User: The target is a bacterial glyoxalase, or possibly one domain of it: MGQLHHGFNYIELPSTNNAAMKQFYGAAFGWTFEDWGPTYVAIHVAGVDGGFDQESDRKPSDQGSLVILYSDDLLASEASIRSAGAEVSMPAYDFPGGRRFHFKDPSGNELAVWSAKPVMEAEG

The starting binder is a nanobody: EVQLQASGGGLVQAGGSLRLSCAASRSVSSFLLTGWYRQAPGKQRELVASIRDTGTIYYPDSVKGRFAISRDNAENTVYLQMNSLKPEDTAVYYCNTAYTVSNRFWGQGTQVTVSS

A model of the two together, with the target as the first chain:
């Protein structure tokens, strides 16, 4: 992956339980992981790398920066996060560019997922 | 880019001791995690000791009580003291560092051979 000067590059999430975090994000979104010792997990997703840090001085939060994921199919993504054990913290709503919903991960971080195509095909 | 140089391997009789060194080109206290790994022929590389930026130290059960990791921030060096060595400790030993924002860095390995 190429680095862009002053571009967003890495997202680190504080974690209360890395095993639970891996299980949730793997099941919900197909993320993959590499353990860096017992208290840090590297996250491998397209675009931007990240980590789960169980020894972070930062606390999980629903009032900090909002990480927003893109989805091709918002309904499927919502079903996936519910099946993986999370609750939707803000139900899907429309905005001019699409739709999004919010959820909390197992550590209590709030994230969102958005899609550009909220309207079903109208022809029969 | 971090450059790592592992050294201190050799041939030792069972029950003996060795001290491995890993010198880094940057401060070892600034790494998220520094660790010692080993790989025996035909086996997967396995972690045998690590130290976090927080100071947390980890050993797997196979070496706990026999191996000790330490670091010297003034010399940018991490050590692995290996005591009560067994033939099953025979492997190439690697040191490795990890950053939150970059790939993990591996040093060249050092051979440890424990004869019965």
């Amino acid at each position: 992956m190429g680095q862009l000067h002053h571009g967003f590059n890495y997202i680190e999430l504080p974690s209360t339980n890395n095993a639970a975090m891996k299980q949730f994000y793997g099941a919900a979104f197909g993320w993959t992981f590499e353990d860096w010792g017992p208290t840090y997990v590297a996250i491998h997703v397209a675009g931007v790398d990240g980590g789960f840090d169980q020894e972070s001085d930062r606390k999980p939060s629903d009032q900090g920066s909002l990480v927003i994921l893109y989805s091709d199919d918002l309904l499927a993504s919502e079903a996936s996060i519910r099946s993986a054990g999370a609750e939707v913290s803000m139900p899907a709503y429309d905005f001019p560019g699409g739709r999004r919903f919010h959820f909390k991960d197992p550590s209590g971080n709030e994230l969102a997922v958005w899609s550009a195509k909220p309207v079903m095909e109208a022809e029969g | 880019e971090v450059q790592l140089q592992a050294s201190g391997g050799g041939l030792v009789q069972a029950g003996g001791s060795l001290r491995l060194s890993c010198a880094a080109s940057r401060s070892v206290s600034s790494f998220l995690l520094t660790g010692w790994y080993r790989q025996a022929p035909g086996k997967q590389r396995e972690l045998v000791a690590s130290i976090r930026d927080t100071g947390t130290i980890y050993y797997p059960d196979s070496v706990k009580g026999r191996f000790a990791i330490s670091r010297d921030n003034a010399e940018n060096t991490v050590y692995l003291q290996m005591n009560s060595l067994k033939p099953e400790d025979t492997a190439v030993y690697y040191c490795n560092t990890a950053y939150t924002v970059s790939n993990r860095f591996w040093g060249q390995g050092t051979q440890v051979t424990v004869s019965s």

How does it sit on the target?

Model: Structures and binding effects here are all evaluated by computer, not measured. Residues are numbered sequentially along each chain, without an antibody scheme.

The binder's Leu32, Leu33, Ala98 and Arg104 gather around the target's Trp36, with Arg104 also pairing with Glu34. Thr100 and Val101 lie against the target's Tyr10. In CDR2, Arg52 forms salt bridges with the target's Asp53 and Glu55, Thr54 and Thr56 hydrogen-bond to Glu55, and Tyr58 rests on Pro38. Each variant mutates the binder and is compared with the template, the best design so far.

User: What does Thr100Ser do in CDR3?

Model: The prediction is essentially unchanged, so the template stays. Serine keeps the backbone hydrogen bond to the target's Tyr10 but gives up packing against Tyr10 and Tyr40, and the binder's Arg52 loses its salt bridge to Glu55. These losses apparently cost little.

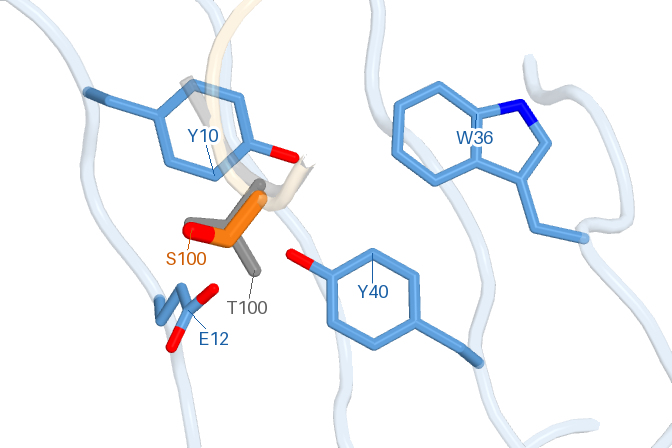
Thr100Ser near Tyr10 and Tyr40, with the old side chain gray, the new one orange and target residues blue. Only one of the repeated predictions is pictured each time, with dashes for its possible hydrogen bonds; some don't hold up in repeat predictions, and the text doesn't count them.

User: And Arg52Tyr in CDR2?

Model: It is strongly disfavored by the calculation. Arginine bridges the target's Asp53 and Glu55 and hydrogen-bonds to Thr39. With tyrosine, which cannot form salt bridges, no reliable binding arrangement emerges.

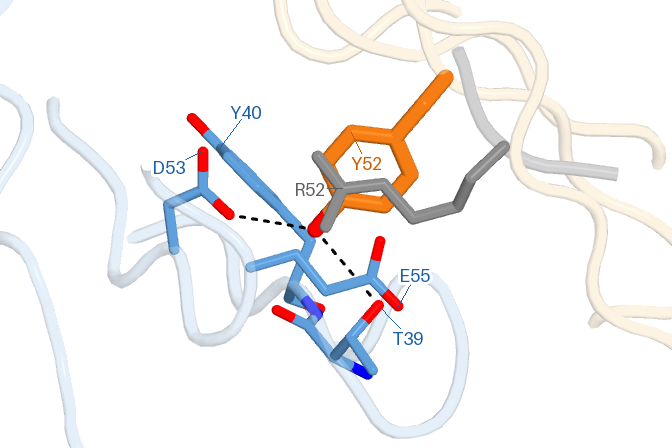
Arg52Tyr beside the target's Thr39, Asp53 and Glu55.

User: How about Thr100Arg?

Model: The modelled interface improves, and this becomes the template. Threonine's contacts with Tyr10 and Tyr40 give way to salt bridges with the target's Glu12 and Asp53, while the binder's Leu33 now touches Gly37. A long, positive side chain probably reaches acids that threonine and serine cannot.

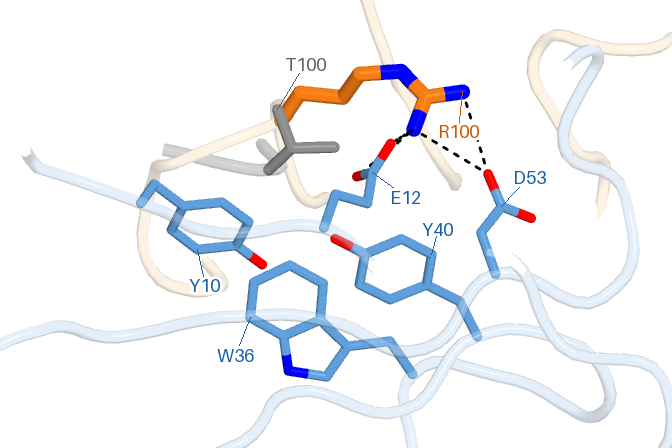
Thr100Arg among the target's Tyr10, Glu12, Tyr40 and Asp53.

User: What about Leu33Asn in CDR1?

Model: It comes out about level and is not kept. Asparagine lets go of the target's Gly37 but still lies against Trp36, suggesting that a polar side chain is tolerated here.

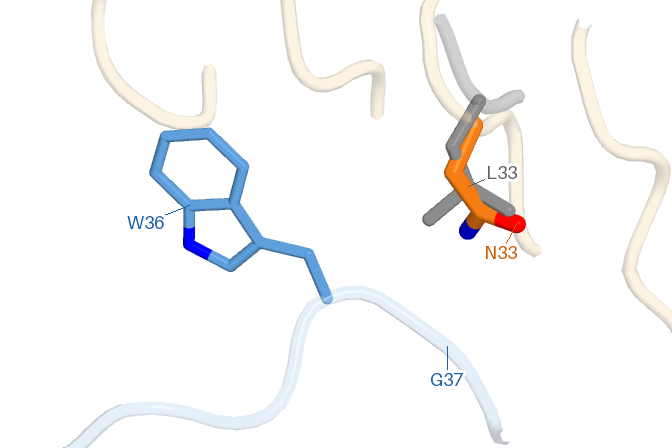
Leu33Asn next to the target's Trp36 and Gly37.

User: What happens with Thr54Asn in CDR2?

Model: This is predicted to impair binding. The hydrogen bond to the target's Glu55 survives, but the packing against it goes. The binder's Leu33 also leaves Trp36 and Gly37, although Arg100 gains a backbone hydrogen bond to Tyr10. Threonine's compact, branched shape may fit better.

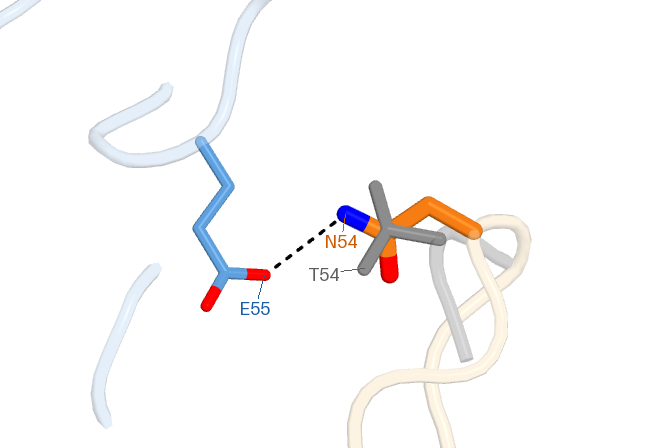
Thr54Asn beside the target's Glu55.

User: And Ser50Lys, also in CDR2?

Model: It falls far behind in the prediction. Serine only grazes the target's Pro38, yet with lysine the binder finds no dependable placement. There may be too little room for a long, charged side chain.

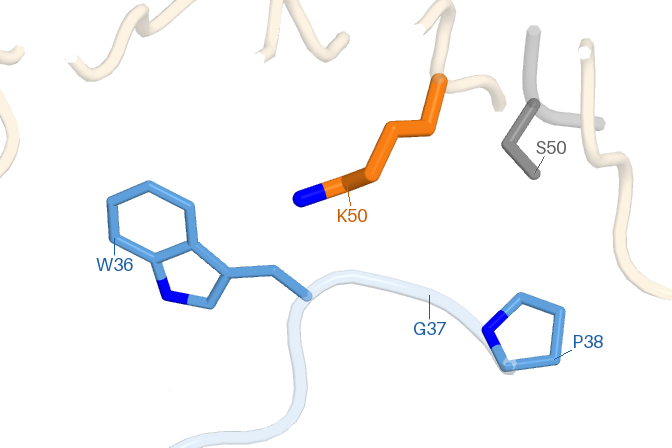
Ser50Lys near the target's Trp36, Gly37 and Pro38.

User: What does Arg104Leu do in CDR3?

Model: The calculation favors it, so it joins Thr100Arg in the template. The salt bridge and packing with the target's Glu34 disappear, as does the contact between the binder's Leu33 and Gly37, but leucine stays against Trp36. A compact hydrophobic group on that ring seems worth more than the charge pair.

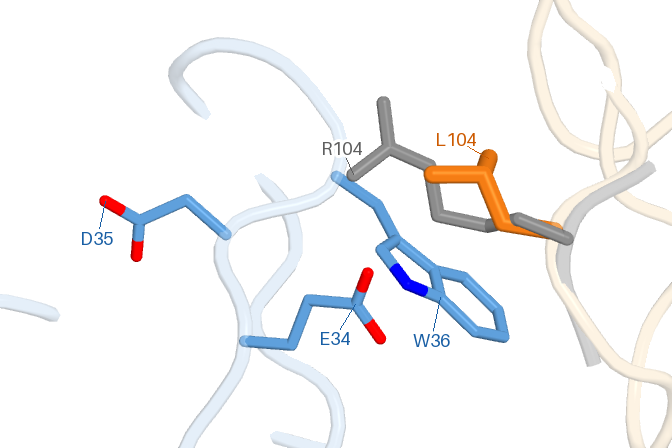
Arg104Leu by the target's Glu34 and Trp36.

User: How does Arg52Lys fare?

Model: The modelled interface deteriorates sharply, with no convincing docked position. Lysine keeps the charge, so charge alone seems insufficient. Arginine's broad guanidinium group is probably needed to engage the target's Thr39, Asp53 and Glu55 together.

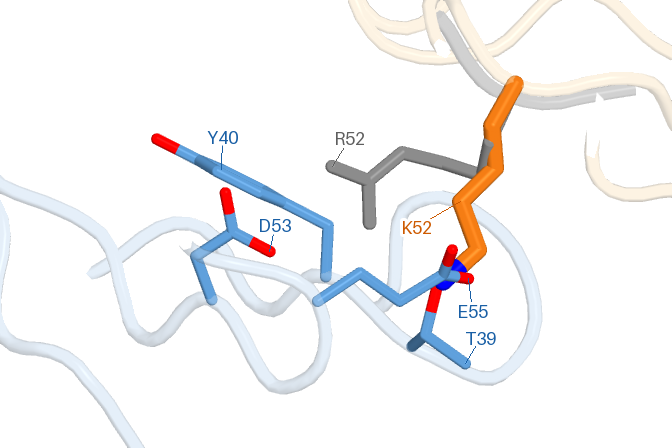
Arg52Lys, overlaid on the template's pose, near the target's Thr39, Asp53 and Glu55.

User: What about Leu33Asn on the current template?

Model: Here it comes out ahead and is carried forward. Asparagine touches the target's Trp36 as leucine does, while the binder's framework Leu47 gains contact with Pro38 and Leu104 with Glu34. The same mutation is neutral alongside Arg104, so the benefit appears to depend on Leu104, perhaps through a small shift in seating.

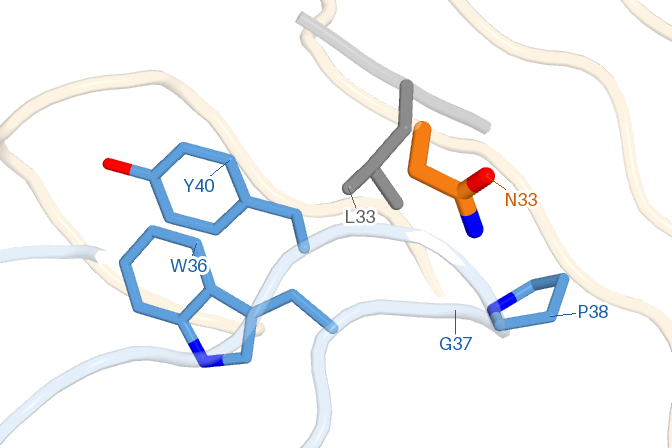
Leu33Asn with the target's Trp36, Gly37, Pro38 and Tyr40.

User: And Leu32Glu in CDR1?

Model: It is predicted to impair binding severely. Leucine nestles against the target's Trp36 and Tyr40, whereas glutamate makes no lasting contact. A carboxylate is likely a poor match for aromatic rings on an already acidic surface.

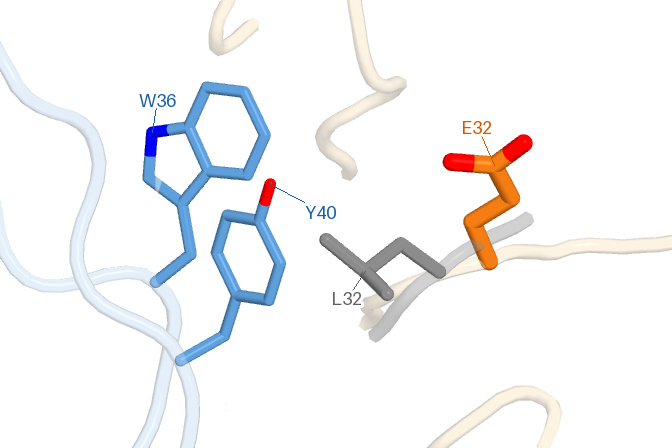
Leu32Glu facing the target's Trp36 and Tyr40.

User: What does Ala98Tyr do in CDR3?

Model: The calculation heavily disfavors it. Tyrosine touches the target's Trp36 as alanine does, but the binder's Leu104 loses both Trp36 and Glu34. The large ring probably crowds out its neighbor.

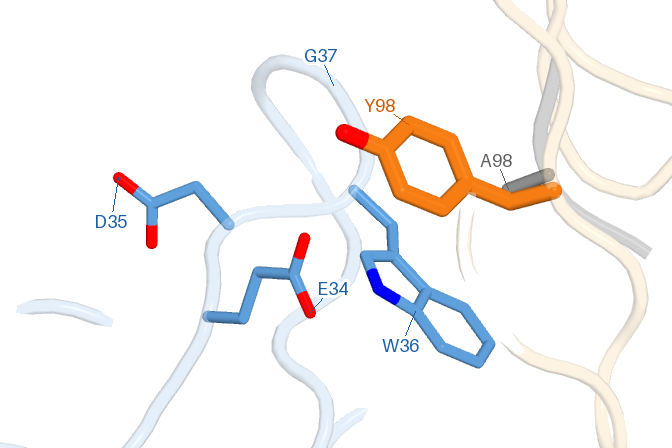
Ala98Tyr near the target's Glu34 and Trp36.

User: How about Leu32Trp?

Model: This variant comes out far behind. Tryptophan retains the contacts with the target's Trp36 and Tyr40, and the binder's Asn33 gains a hydrogen bond to the Trp36 backbone. However, Arg100 loses Glu12 and Asp53, plausibly displaced by the added bulk.

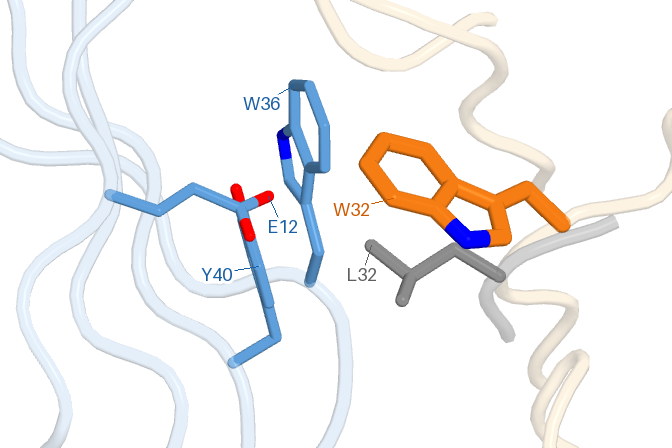
Leu32Trp among the target's Glu12, Trp36 and Tyr40.

User: And Leu104Tyr?

Model: The modelled interface deteriorates. Tyrosine lies against the target's Glu34 and Trp36 just as leucine does, so the contacts do not explain the decline.

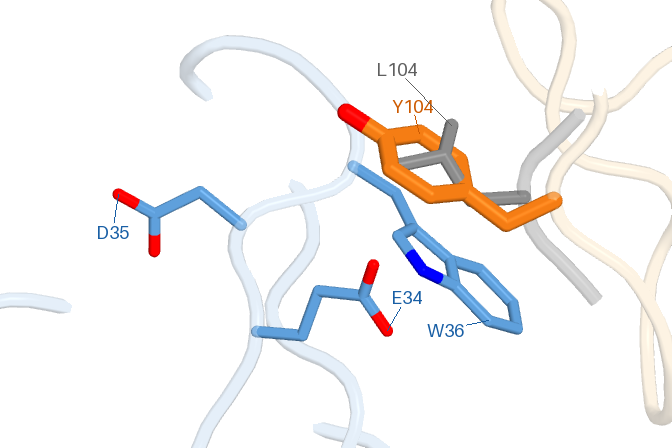
Leu104Tyr beside the target's Glu34 and Trp36.

User: What happens with Ser50Glu?

Model: Predicted binding is greatly impaired. Glutamate presses on the target's Pro38, and the binder's Asn33 gains a hydrogen bond to the Trp36 backbone, but Thr54 loses Glu55 and Arg52 loses its salt bridge there. Since both charges fare badly at this position, size may be the shared problem.

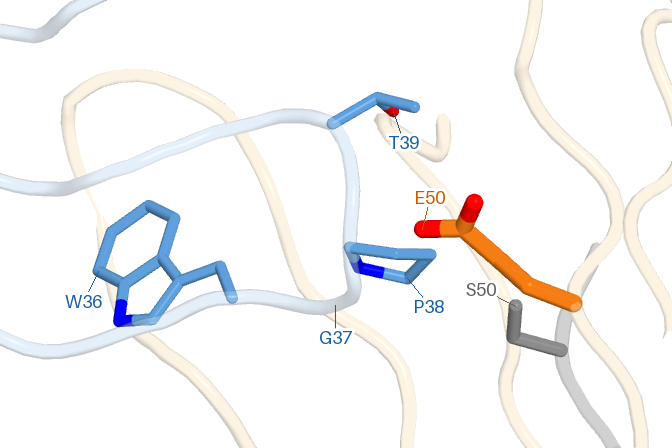
Ser50Glu near the target's Pro38 and Thr39.

User: What about Leu104Trp?

Model: It is strongly disfavored by the calculation. Tryptophan keeps leucine's contacts, reaches the target's Asp35 and hydrogen-bonds to Glu34, none of which accounts for the drop. Taken with arginine and tyrosine, it suggests that this site prefers something smaller.

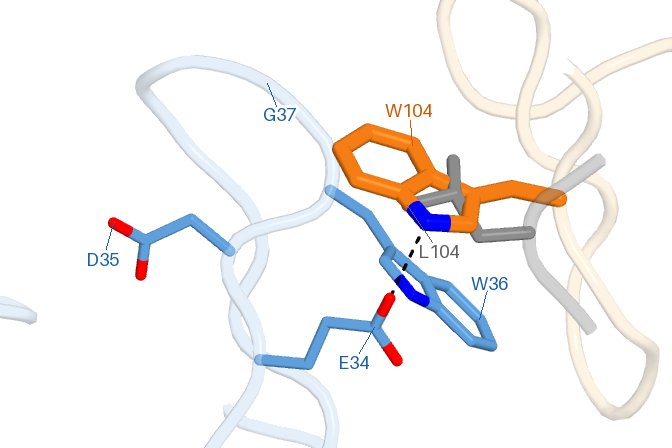
Leu104Trp alongside the target's Glu34, Asp35 and Trp36.

User: And Leu32Arg?

Model: It comes out behind in the prediction. Arginine stays against the target's Trp36 and Tyr40 and forms a salt bridge with Glu12, but the binder's Arg100 loses Glu12 and Asp53. The arginines appear to compete for the same acidic patch.

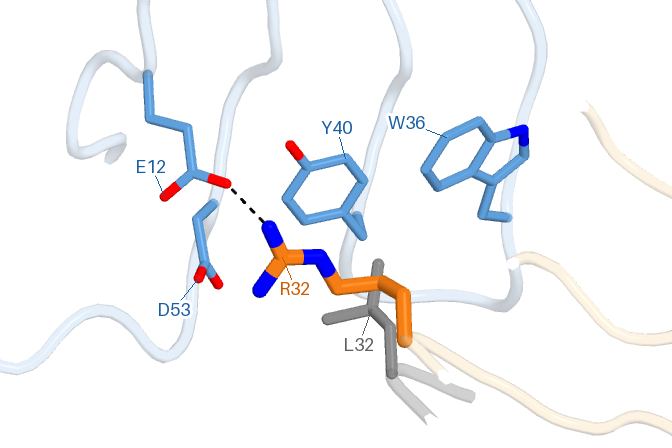
Leu32Arg among the target's Glu12, Trp36, Tyr40 and Asp53.

User: Which design is best overall?

Model: Leu33Asn+Thr100Arg+Arg104Leu comes out far ahead of the start in the prediction, though confidence in its modelled interface is only moderate.

Its sequence is: EVQLQASGGGLVQAGGSLRLSCAASRSVSSFLNTGWYRQAPGKQRELVASIRDTGTIYYPDSVKGRFAISRDNAENTVYLQMNSLKPEDTAVYYCNTAYRVSNLFWGQGTQVTVSS

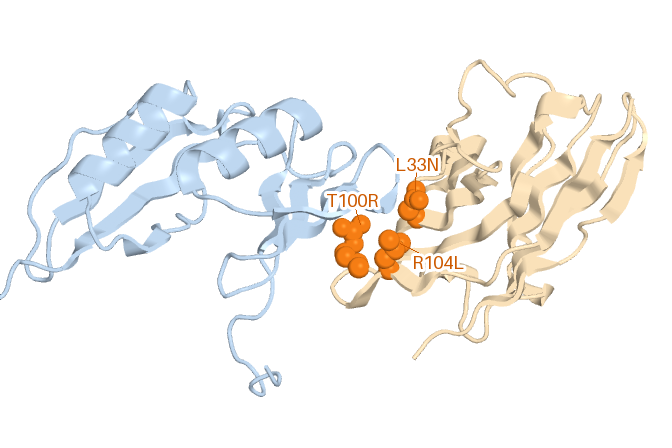
The whole complex, with the target pale blue, the binder pale orange and the side chains changed from the start as orange spheres.

User: What does this target want from a binder?

Model: The predictions favor arginines for its acidic patch and modestly sized side chains around its Trp36. The binder's Arg52 engages the target's Thr39, Asp53 and Glu55, supported at Glu55 by Thr54 and Thr56, while Arg100 reaches Glu12 and Asp53. Around Trp36, the preference is for leucine at binder positions 32 and 104, alanine at 98, and asparagine at 33 once Leu104 is present. The binder's Tyr58 and Val101 cover Pro38 and Tyr10, though neither is varied here.

The calculation argues against replacing Arg52, even with lysine, and against asparagine at 54, long charged residues at 50, charge at 32, and large aromatics at 32, 98 or 104. A new contact tends not to pay when it displaces the binder's existing salt bridges.